Client: The target is the Holliday junction resolvase RecU: MINYANRGKFLETVINNTNKIYKMKGVAIIDKIATPINYNKKGKSAFYEAKSTVDFVGCLNEGRMIAFDTKQTKQKSLRFANIGRHQEEYLRNISKLGGIAFFLVYFEAVNKYYRISINDYMYFKNNTGRKSIPIKFFEDNITEVRSKEGYPVHYLDGL

The starting minibinder is: QDSEDEAEDILFDLASAGAGDNMSPKKLLKLLKKAAKKKGSDADFTEESVEKLAKALRYFRRKRQ

The two are predicted to dock like this:
Amino acid sequence: MINYANRGKFLETVINNTNKIYKMKGVAIIDKIATPINYNKKGKSAFYEAKSTVDFVGCLNEGRMIAFDTKQTKQKSLRFANIGRHQEEYLRNISKLGGIAFFLVYFEAVNKYYRISINDYMYFKNNTGRKSIPIKFFEDNITEVRSKEGYPVHYLDGL
Amino acid sequence: QDSEDEAEDILFDLASAGAGDNMSPKKLLKLLKKAAKKKGSDADFTEESVEKLAKALRYFRRKRQ
């Protein structure tokens, strides 16, 4: 459990550092939405509640809304069981309003990042009968997000 | 589960090799079963699952063009 929290902290740190550079260069303001903390009945221990939104929201040039969730896996697939229905619905609603909504996926086995739109994600999930999206689909159909222009992970590239 | 993912991997391989959109679901299923057996896989395909996956992959191929 403790190691699981530390694992999420690494990816979060990389994204937070990237966001600082976006802000410094005037490209975007993107902030992490805090995970709610709760206490048991007597207030003697703390635990994290399930998040009903996504990890990051912000604003790009021309007032464009952005929202995304980060996913990290050691497997060569993105499993749907690891993605909450509330996160999916939040991103779909942002997209319906004209915002930019996606998952930023990190595949540890190959050290690669991909930005998959919520619309492509939902189409694959709803129309393939599968329980996961294989890394080959990302390689064939999704542009890899790379380190460039001083950004550790330039996930806004091409937006 | 894992067998479904393996079946899709085989289908992706066939689609990448140019298995065409002009192939019937029954004929494509036969090729997938032959390819799966050749690779030592016991993946279980149905005409419905093959057609569904092939349709979705065609959608993404059109988007790339």
């Amino acid at each position: 459990m403790i190691n699981y929290a530390n694992r999420g902290k690494f990816l979060e740190t990389v994204i937070n550092n990237t966001n600082k550079i976006y802000k410094m260069k005037g490209v975007a303001i993107i902030d992490k939405i805090a995970t709610p903390i709760n206490y048991n009945k007597k207030g003697k221990s703390a635990f994290y509640e399930a998040k009903s939104t996504v990890d990051f929201v912000g604003c790009l040039n021309e007032g464009r809304m952005i929202a995304f969730d980060t996913k990290q896996t050691k497997q060569k697939s993105l499993r749907f069981a690891n993605i909450g229905r509330h996160q999916e619905e939040y991103l779909r609603n942002i997209s319906k309003l004209g915002g930019i909504a996606f998952f930023l996926v990190y595949f540890e086995a190959v050290n690669k990042y991909y930005r998959i739109s919520i619309n492509d994600y939902m189409y694959f999930k709803n129309n393939t009968g599968r329980k996961s999206i294989p890394i080959k689909f990302f390689e064939d159909n999704i542009t890899e997000v790379r380190s460039k222009e001083g950004y550790p992970v330039h996930y806004l590239d091409g937006l | 589960q894992d067998s479904e993912d393996e079946a899709e991997d085989i289908l992706f391989d066939l689609a990448s090799a140019g298995a065409g959109d002009n192939m019937s679901p029954k004929k494509l299923l036969k090729l997938l079963k032959k390819a799966a057996k050749k690779k030592g896989s016991d993946a279980d395909f149905t005409e419905e699952s093959v057609e569904k996956l092939a349709k979705a992959l065609r959608y993404f191929r059109r988007k790339r063009q």

Consultant: Every structure and outcome here is a computed prediction, untested by experiment.

Client: What does D5H+F12V+K52Y do to the binder?

Consultant: It is predicted to destabilize the complex. In the starting design, binder Asp5 grazes target Ser132, binder Phe12 rests on target Phe124, Pro134, Lys136 and Phe137, and binder Lys52 touches target Asn127. The variant has no reliable pose. Valine may be too short for that largely nonpolar patch, though the substitutions cannot be separated.

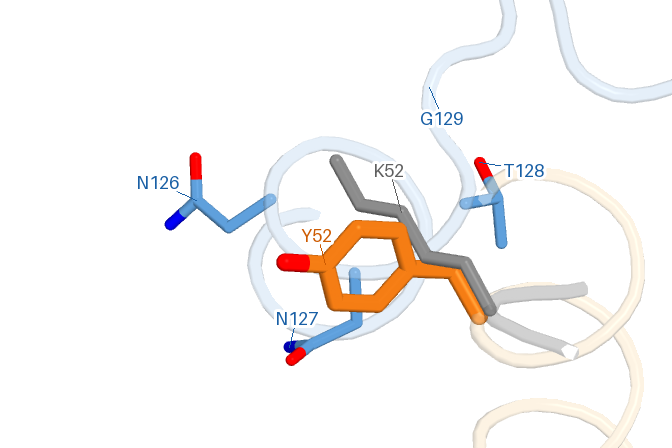
K52Y near target Asn126 to Gly129, with the old side chain gray, the new one orange and target residues blue. The close-ups each come from a single predicted structure, whose polar contacts are dashed; some don't hold up in repeat predictions, and the text doesn't count them.

Client: How about E8L+S16F?

Consultant: Computed binding goes down. Both sit on helix 1, where Glu8 lies against target Arg130 and Ser16 brushes target Lys136. No dependable pose emerges, perhaps because leucine cannot complement the arginine's charge.

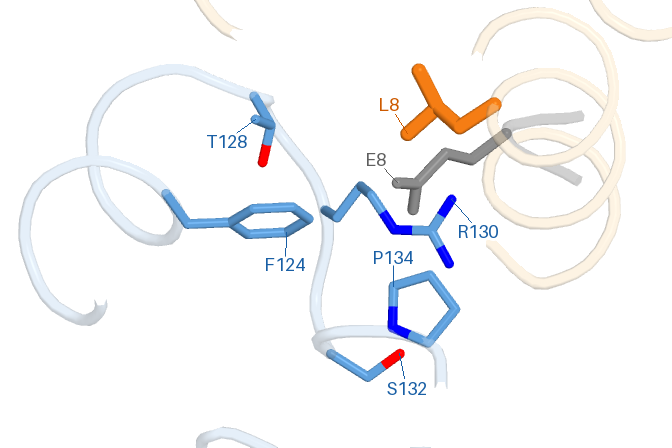
E8L beside target Phe124, Arg130 and Pro134.

Client: And Q1S+G18A?

Consultant: Predicted affinity increases, making this the current lead. Neither position holds a steady target contact before or after, but alanine may firm up helix 1. Elsewhere, binder Leu53 gains a backbone hydrogen bond with target Asn127, binder Ala56 moves from that asparagine to target Tyr123, and binder Phe12 leaves target Lys136.

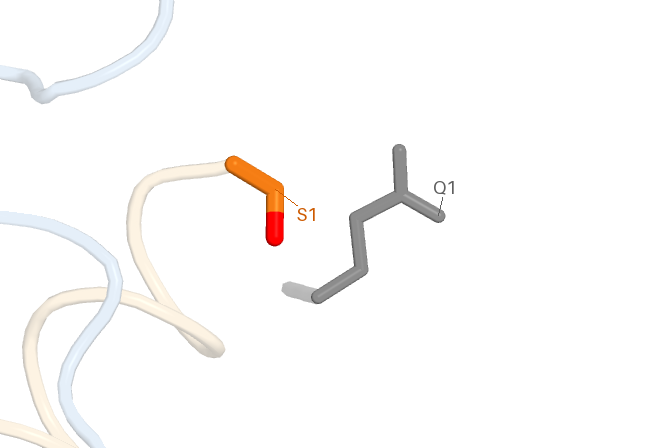
Q1S, with the old binder overlaid on the new pose and no target residue close enough to draw.

Client: What happens with L53Q+A56M+Y59F?

Consultant: The modelled interaction gets weaker. On helix 3, Leu53 leans on target Thr128, while Ala56 and Tyr59 meet target Tyr123. The variant cannot be placed with confidence. Glutamine may be too polar here, or methionine too bulky.

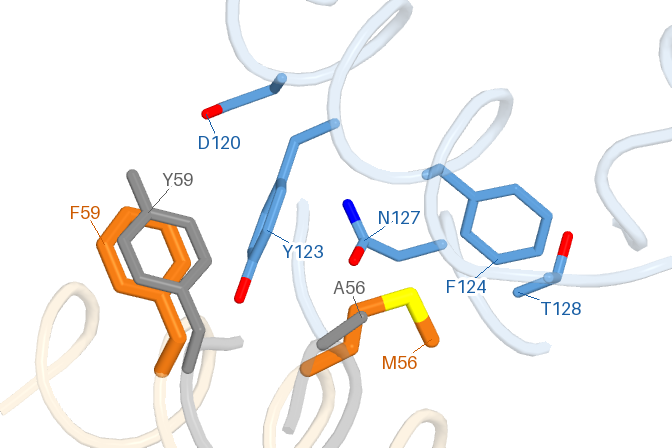
A56M and Y59F near target Tyr123, Phe124 and Thr128.

Client: What about D9N+F12M+L53V?

Consultant: This is predicted to bind more tightly and becomes the current lead. The pose shifts. Binder position 9 trades a salt bridge with target Arg130 for hydrogen bonds to the backbone of target Lys76, Ile135 and Lys136, plausibly because an amide can donate as well as accept them. Flexible Met12 covers target Phe124, Pro134, Lys136 and Phe137. Val53 touches target Thr128 and Arg130 but lacks the backbone bond to Asn127, and binder Asp5 now reaches target Lys76. No single substitution can take the credit.

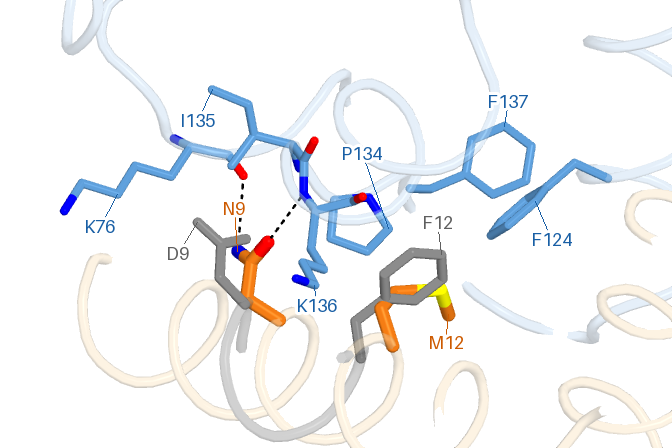
F12M and D9N near target Lys76 and Pro134 to Phe137, with the old binder overlaid on the new pose.

Client: Where does N9K+M12I take us?

Consultant: Computed binding drops sharply, and there is no trustworthy pose. Lysine would replace the backbone-bonding amide with a positive charge near target Lys76 and Lys136. Branched isoleucine may also fit the nonpolar patch less well than methionine.

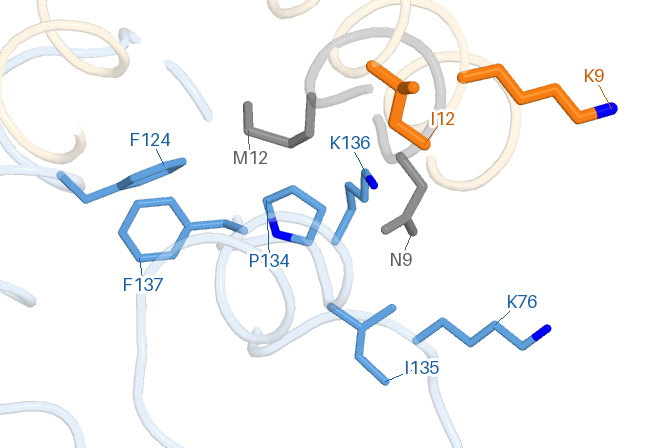
M12I and N9K near target Lys76, Phe124, Lys136 and Phe137.

Client: And the step L11Y+K52R?

Consultant: Predicted affinity decreases. Binder Tyr11 lies against target Arg130, as leucine did. Arg52 exchanges contact with target Thr128 for a hydrogen bond to the backbone of target Asn126, and binder Phe45 loses touch with Arg130. The new bond apparently does not repay the lost packing.

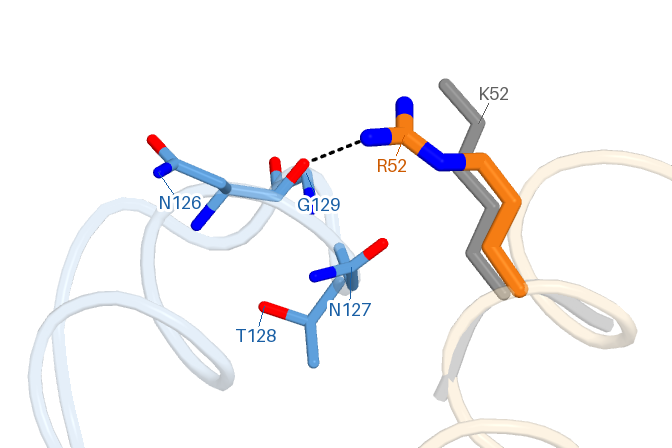
K52R beside target Asn126 to Gly129.

Client: How does N9D+F60L fare?

Consultant: It is predicted to destabilize the complex greatly, leaving the pose uncertain. Aspartate cannot donate hydrogen bonds as binder Asn9 does. Leucine also shrinks binder Phe60, which sits against target Asp120, Tyr123, Phe124 and Phe137. Either could contribute.

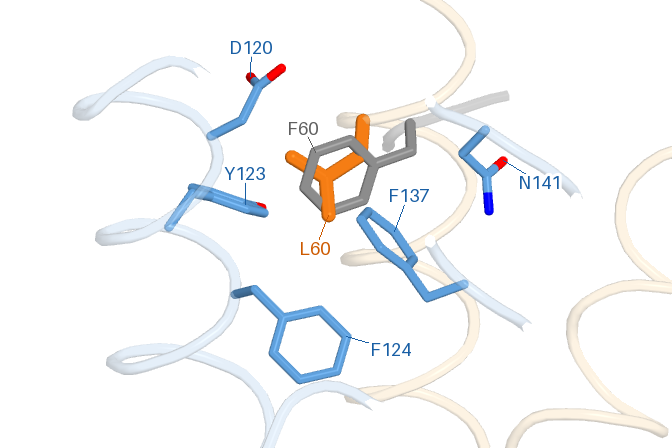
F60L among target Asp120, Tyr123, Phe124 and Phe137.

Client: What does D5P+R64V give?

Consultant: A much weaker modelled interaction, without a credible pose. In the current lead, Asp5 hydrogen-bonds to target Ser77 and the Lys76 backbone and forms a salt bridge with target Arg79. Binder Arg64 bonds to the backbone of target Asp140. Neither replacement side chain can make such bonds, and proline may distort helix 1.

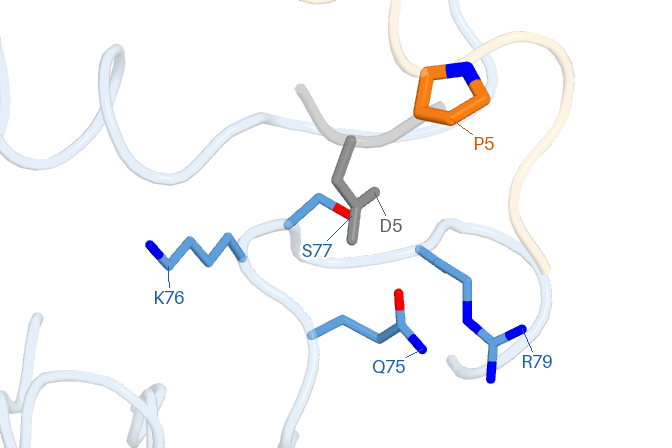
D5P beside target Lys76, Ser77 and Arg79.

Client: What about E8M+F60R+R64N?

Consultant: It is predicted to bind far more weakly, and no placement is convincing. Methionine cannot keep binder Glu8's salt bridge with target Arg130. Arginine at 60 would put a charge among the target's aromatic rings, and asparagine at 64 may fall short of target Asp140 and Asn141.

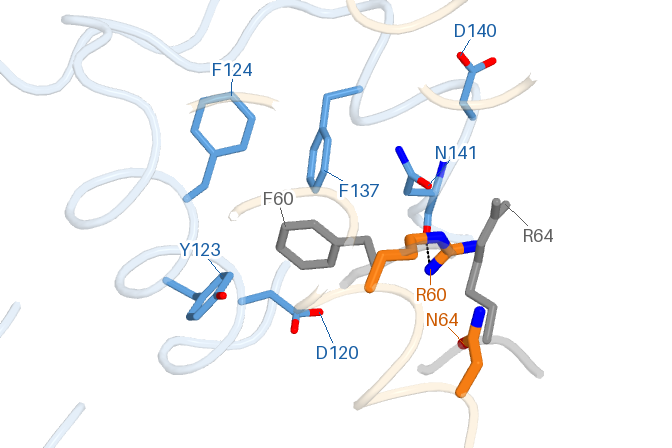
F60R and R64N near target Tyr123, Phe137, Asp140 and Asn141.

Client: And M12S+F45I?

Consultant: Predicted affinity falls steeply, with no settled pose. Small, polar serine would probably leave target Phe124 and Phe137 poorly covered. In the binder's loop, isoleucine also removes the ring that Phe45 lays against target Arg130.

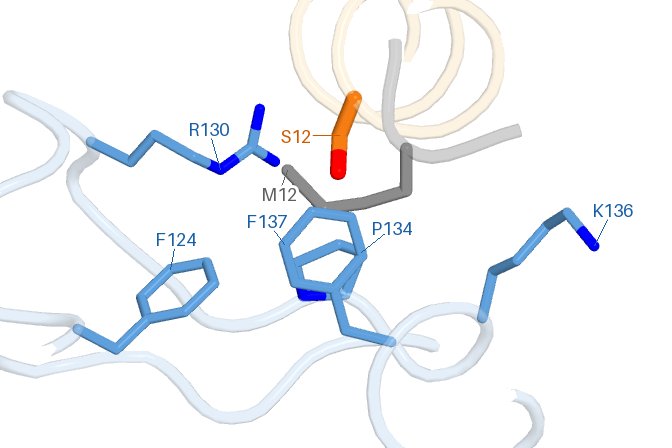
M12S facing target Phe124, Pro134 and Phe137.

Client: What comes of D5Y+Y59F?

Consultant: Computed binding goes down a long way. Binder Tyr5 still touches target Lys76 but loses aspartate's hydrogen bonds and its salt bridge with target Arg79. Binder Asn9 also lets go of the Lys76 backbone. Phe59 keeps tyrosine's contact with target Tyr123, so position 5 is the likelier cause.

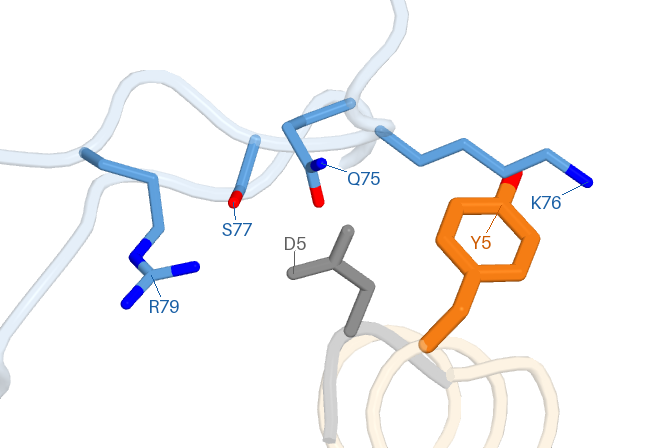
D5Y near target Lys76, Ser77 and Arg79.

Client: How about F45R+F60I?

Consultant: The modelled interaction gets much weaker, and the binder finds no reliable position. Arginine at 45 could repel target Arg130, while isoleucine at 60 offers the target's Tyr123 and Phe137 less surface than a ring does.

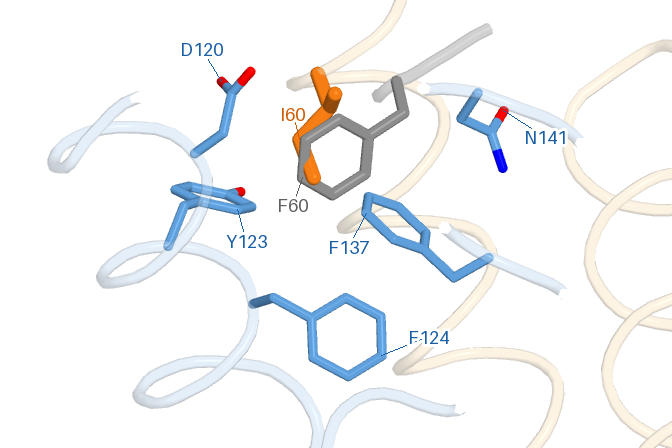
F60I near target Tyr123, Phe124 and Phe137.

Client: What does E6D+D13E+A56V do?

Consultant: It is predicted to stabilize the complex and takes over as the current lead. Binder position 6, previously without steady contact, forms a salt bridge with target Lys76. Glu13 stays against target Lys136 but loses that salt bridge. Where alanine only grazed the surface, Val56 nestles against target Tyr123, Phe124, Asn127 and Thr128, although binder Phe60 leaves Phe124. Better filling and the new charge pair may both help.

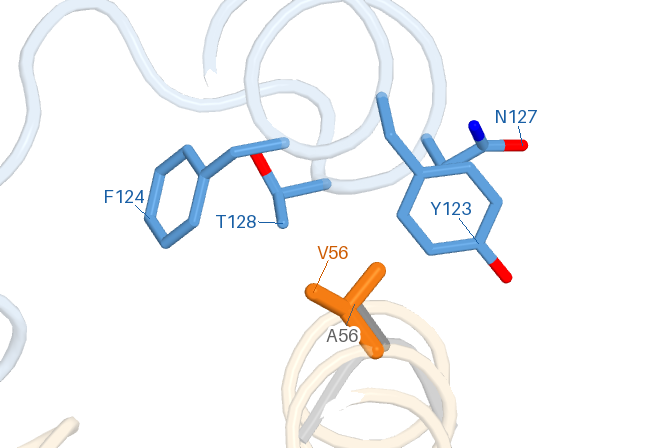
A56V against target Tyr123, Phe124, Asn127 and Thr128.

Client: And L14Y+S49E?

Consultant: Computed binding goes up, so both are carried forward. Binder Ser49 only skimmed target Thr128 and Arg130, whereas the longer, acidic Glu49 forms a salt bridge with that arginine, a plausible source of the gain. Position 14 has no steady contact either way. Binder Ser16 picks up a hydrogen bond to target Asp140, while binder Asn9 stops packing against target Lys136.

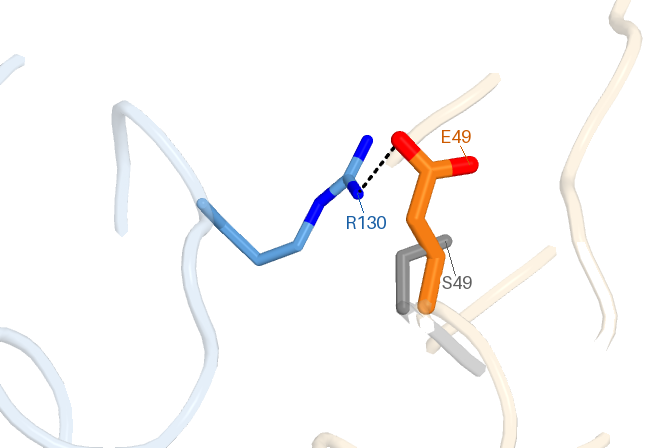
S49E beside target Arg130.

Client: What is the result of E8D+V56A+F60L?

Consultant: The variant is predicted to bind more weakly. Binder Asp8 keeps the salt bridge with target Arg130, and Leu60 keeps phenylalanine's partners. Ala56, however, touches only target Tyr123, giving up Phe124, Asn127 and Thr128. That suggests valine's extra bulk matters, though it was not changed alone.

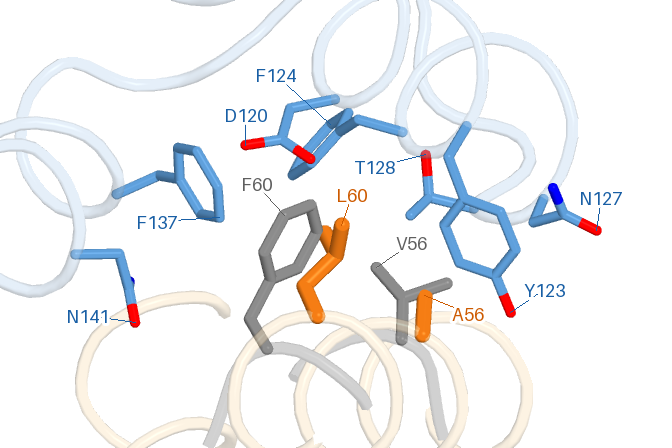
F60L and V56A near target Tyr123, Phe124, Thr128 and Phe137.

Client: What about I10L+A36L?

Consultant: The modelled interaction gets stronger, and this is now the current lead. Neither position, on helices 1 and 2 respectively, steadily touches the target before or after. Binder Asn9 regains its packing against target Lys136, but the contacts explain little. The leucines might improve the binder's own fold.

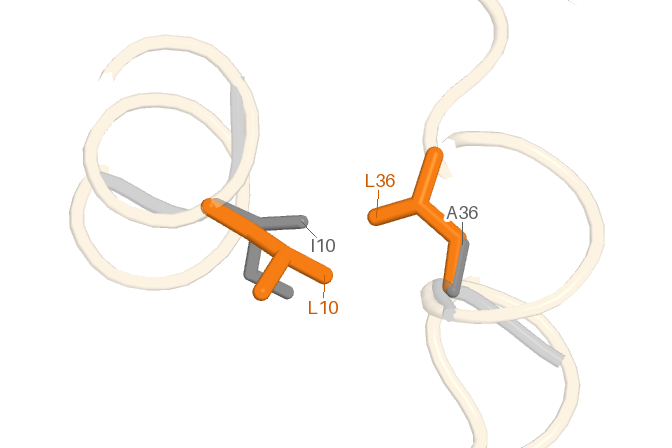
I10L and A36L, with no target residue close enough to draw.

Client: How does L11S+M12V+E13D turn out?

Consultant: Predicted affinity decreases greatly. Binder Ser11 hydrogen-bonds to target Arg130 instead of packing against it, and binder Glu49 trades its salt bridge there for a backbone hydrogen bond. Val12 no longer reaches target Phe124. Asp13 restores the salt bridge with target Lys136, but the added polar contacts seem unable to offset these losses.

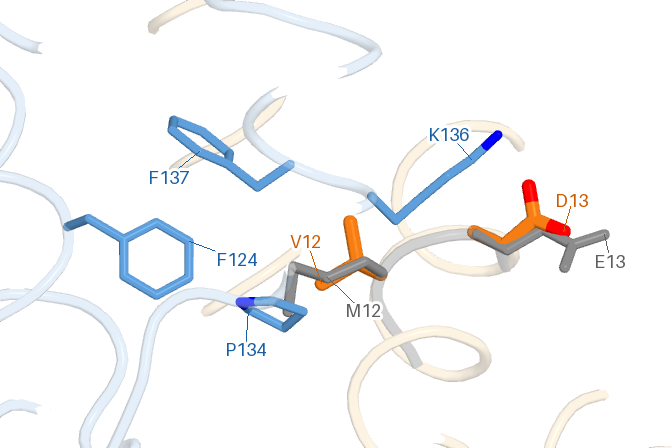
M12V and E13D near target Phe124, Pro134, Lys136 and Phe137.

Client: And D5L+E49W?

Consultant: This is predicted to destabilize the complex severely. Binder Leu5 holds none of aspartate's contacts with target Lys76, Ser77 and Arg79, and binder Asp6 and Asn9 lose their bonds to Lys76 too. Trp49 hydrogen-bonds to the backbone of target Thr128 in place of the Arg130 salt bridge. Removing two acids from this basic surface probably explains the decline.

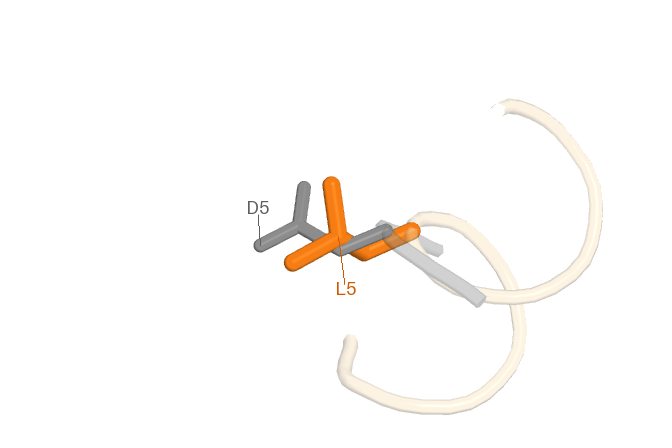
D5L, with the old binder overlaid on the new pose and no target residue close enough to draw.

Client: Which design is best overall?

Consultant: The one combining Q1S+G18A, D9N+F12M+L53V, E6D+D13E+A56V, L14Y+S49E and I10L+A36L. It is predicted to bind far more tightly than the start, with a confidently modelled interface.

Its sequence is: SDSEDDAENLLMEYASAAAGDNMSPKKLLKLLKKALKKKGSDADFTEEEVEKVAKVLRYFRRKRQ

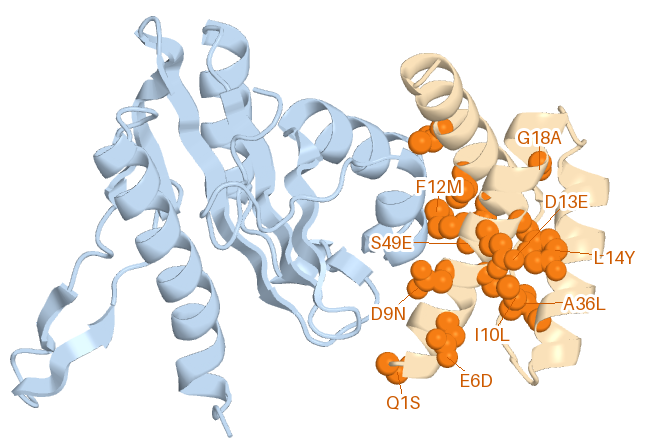
The final complex, with the target pale blue, the binder pale orange and side chains that differ from the start as orange spheres.

Client: So what does this target want from a binder?

Consultant: The predictions favor acidic residues around a nonpolar center, presented by helices 1 and 3. Binder Asp5 and Asp6 pair with target Arg79 and Lys76, binder Glu8 and Glu49 with target Arg130, and binder Asn9 offers an amide to the target's backbone.

In the center, they favor a long, flexible methionine at binder position 12 over target Phe124, Pro134 and Phe137, compact valines at 53 and 56 by target Thr128, and Phe60 against target Tyr123 and Phe137. Binder Leu11 and Phe45 pack against target Arg130, while binder Lys63 and Arg64 secure the edge at target Asp120, Asp140 and Asn141.

They disfavor losing the acid at binder position 5, a charge at 9, small or beta-branched residues at 12, and replacing the rings at 45 and 60. Since the substitutions always came in groups, each preference remains an inference.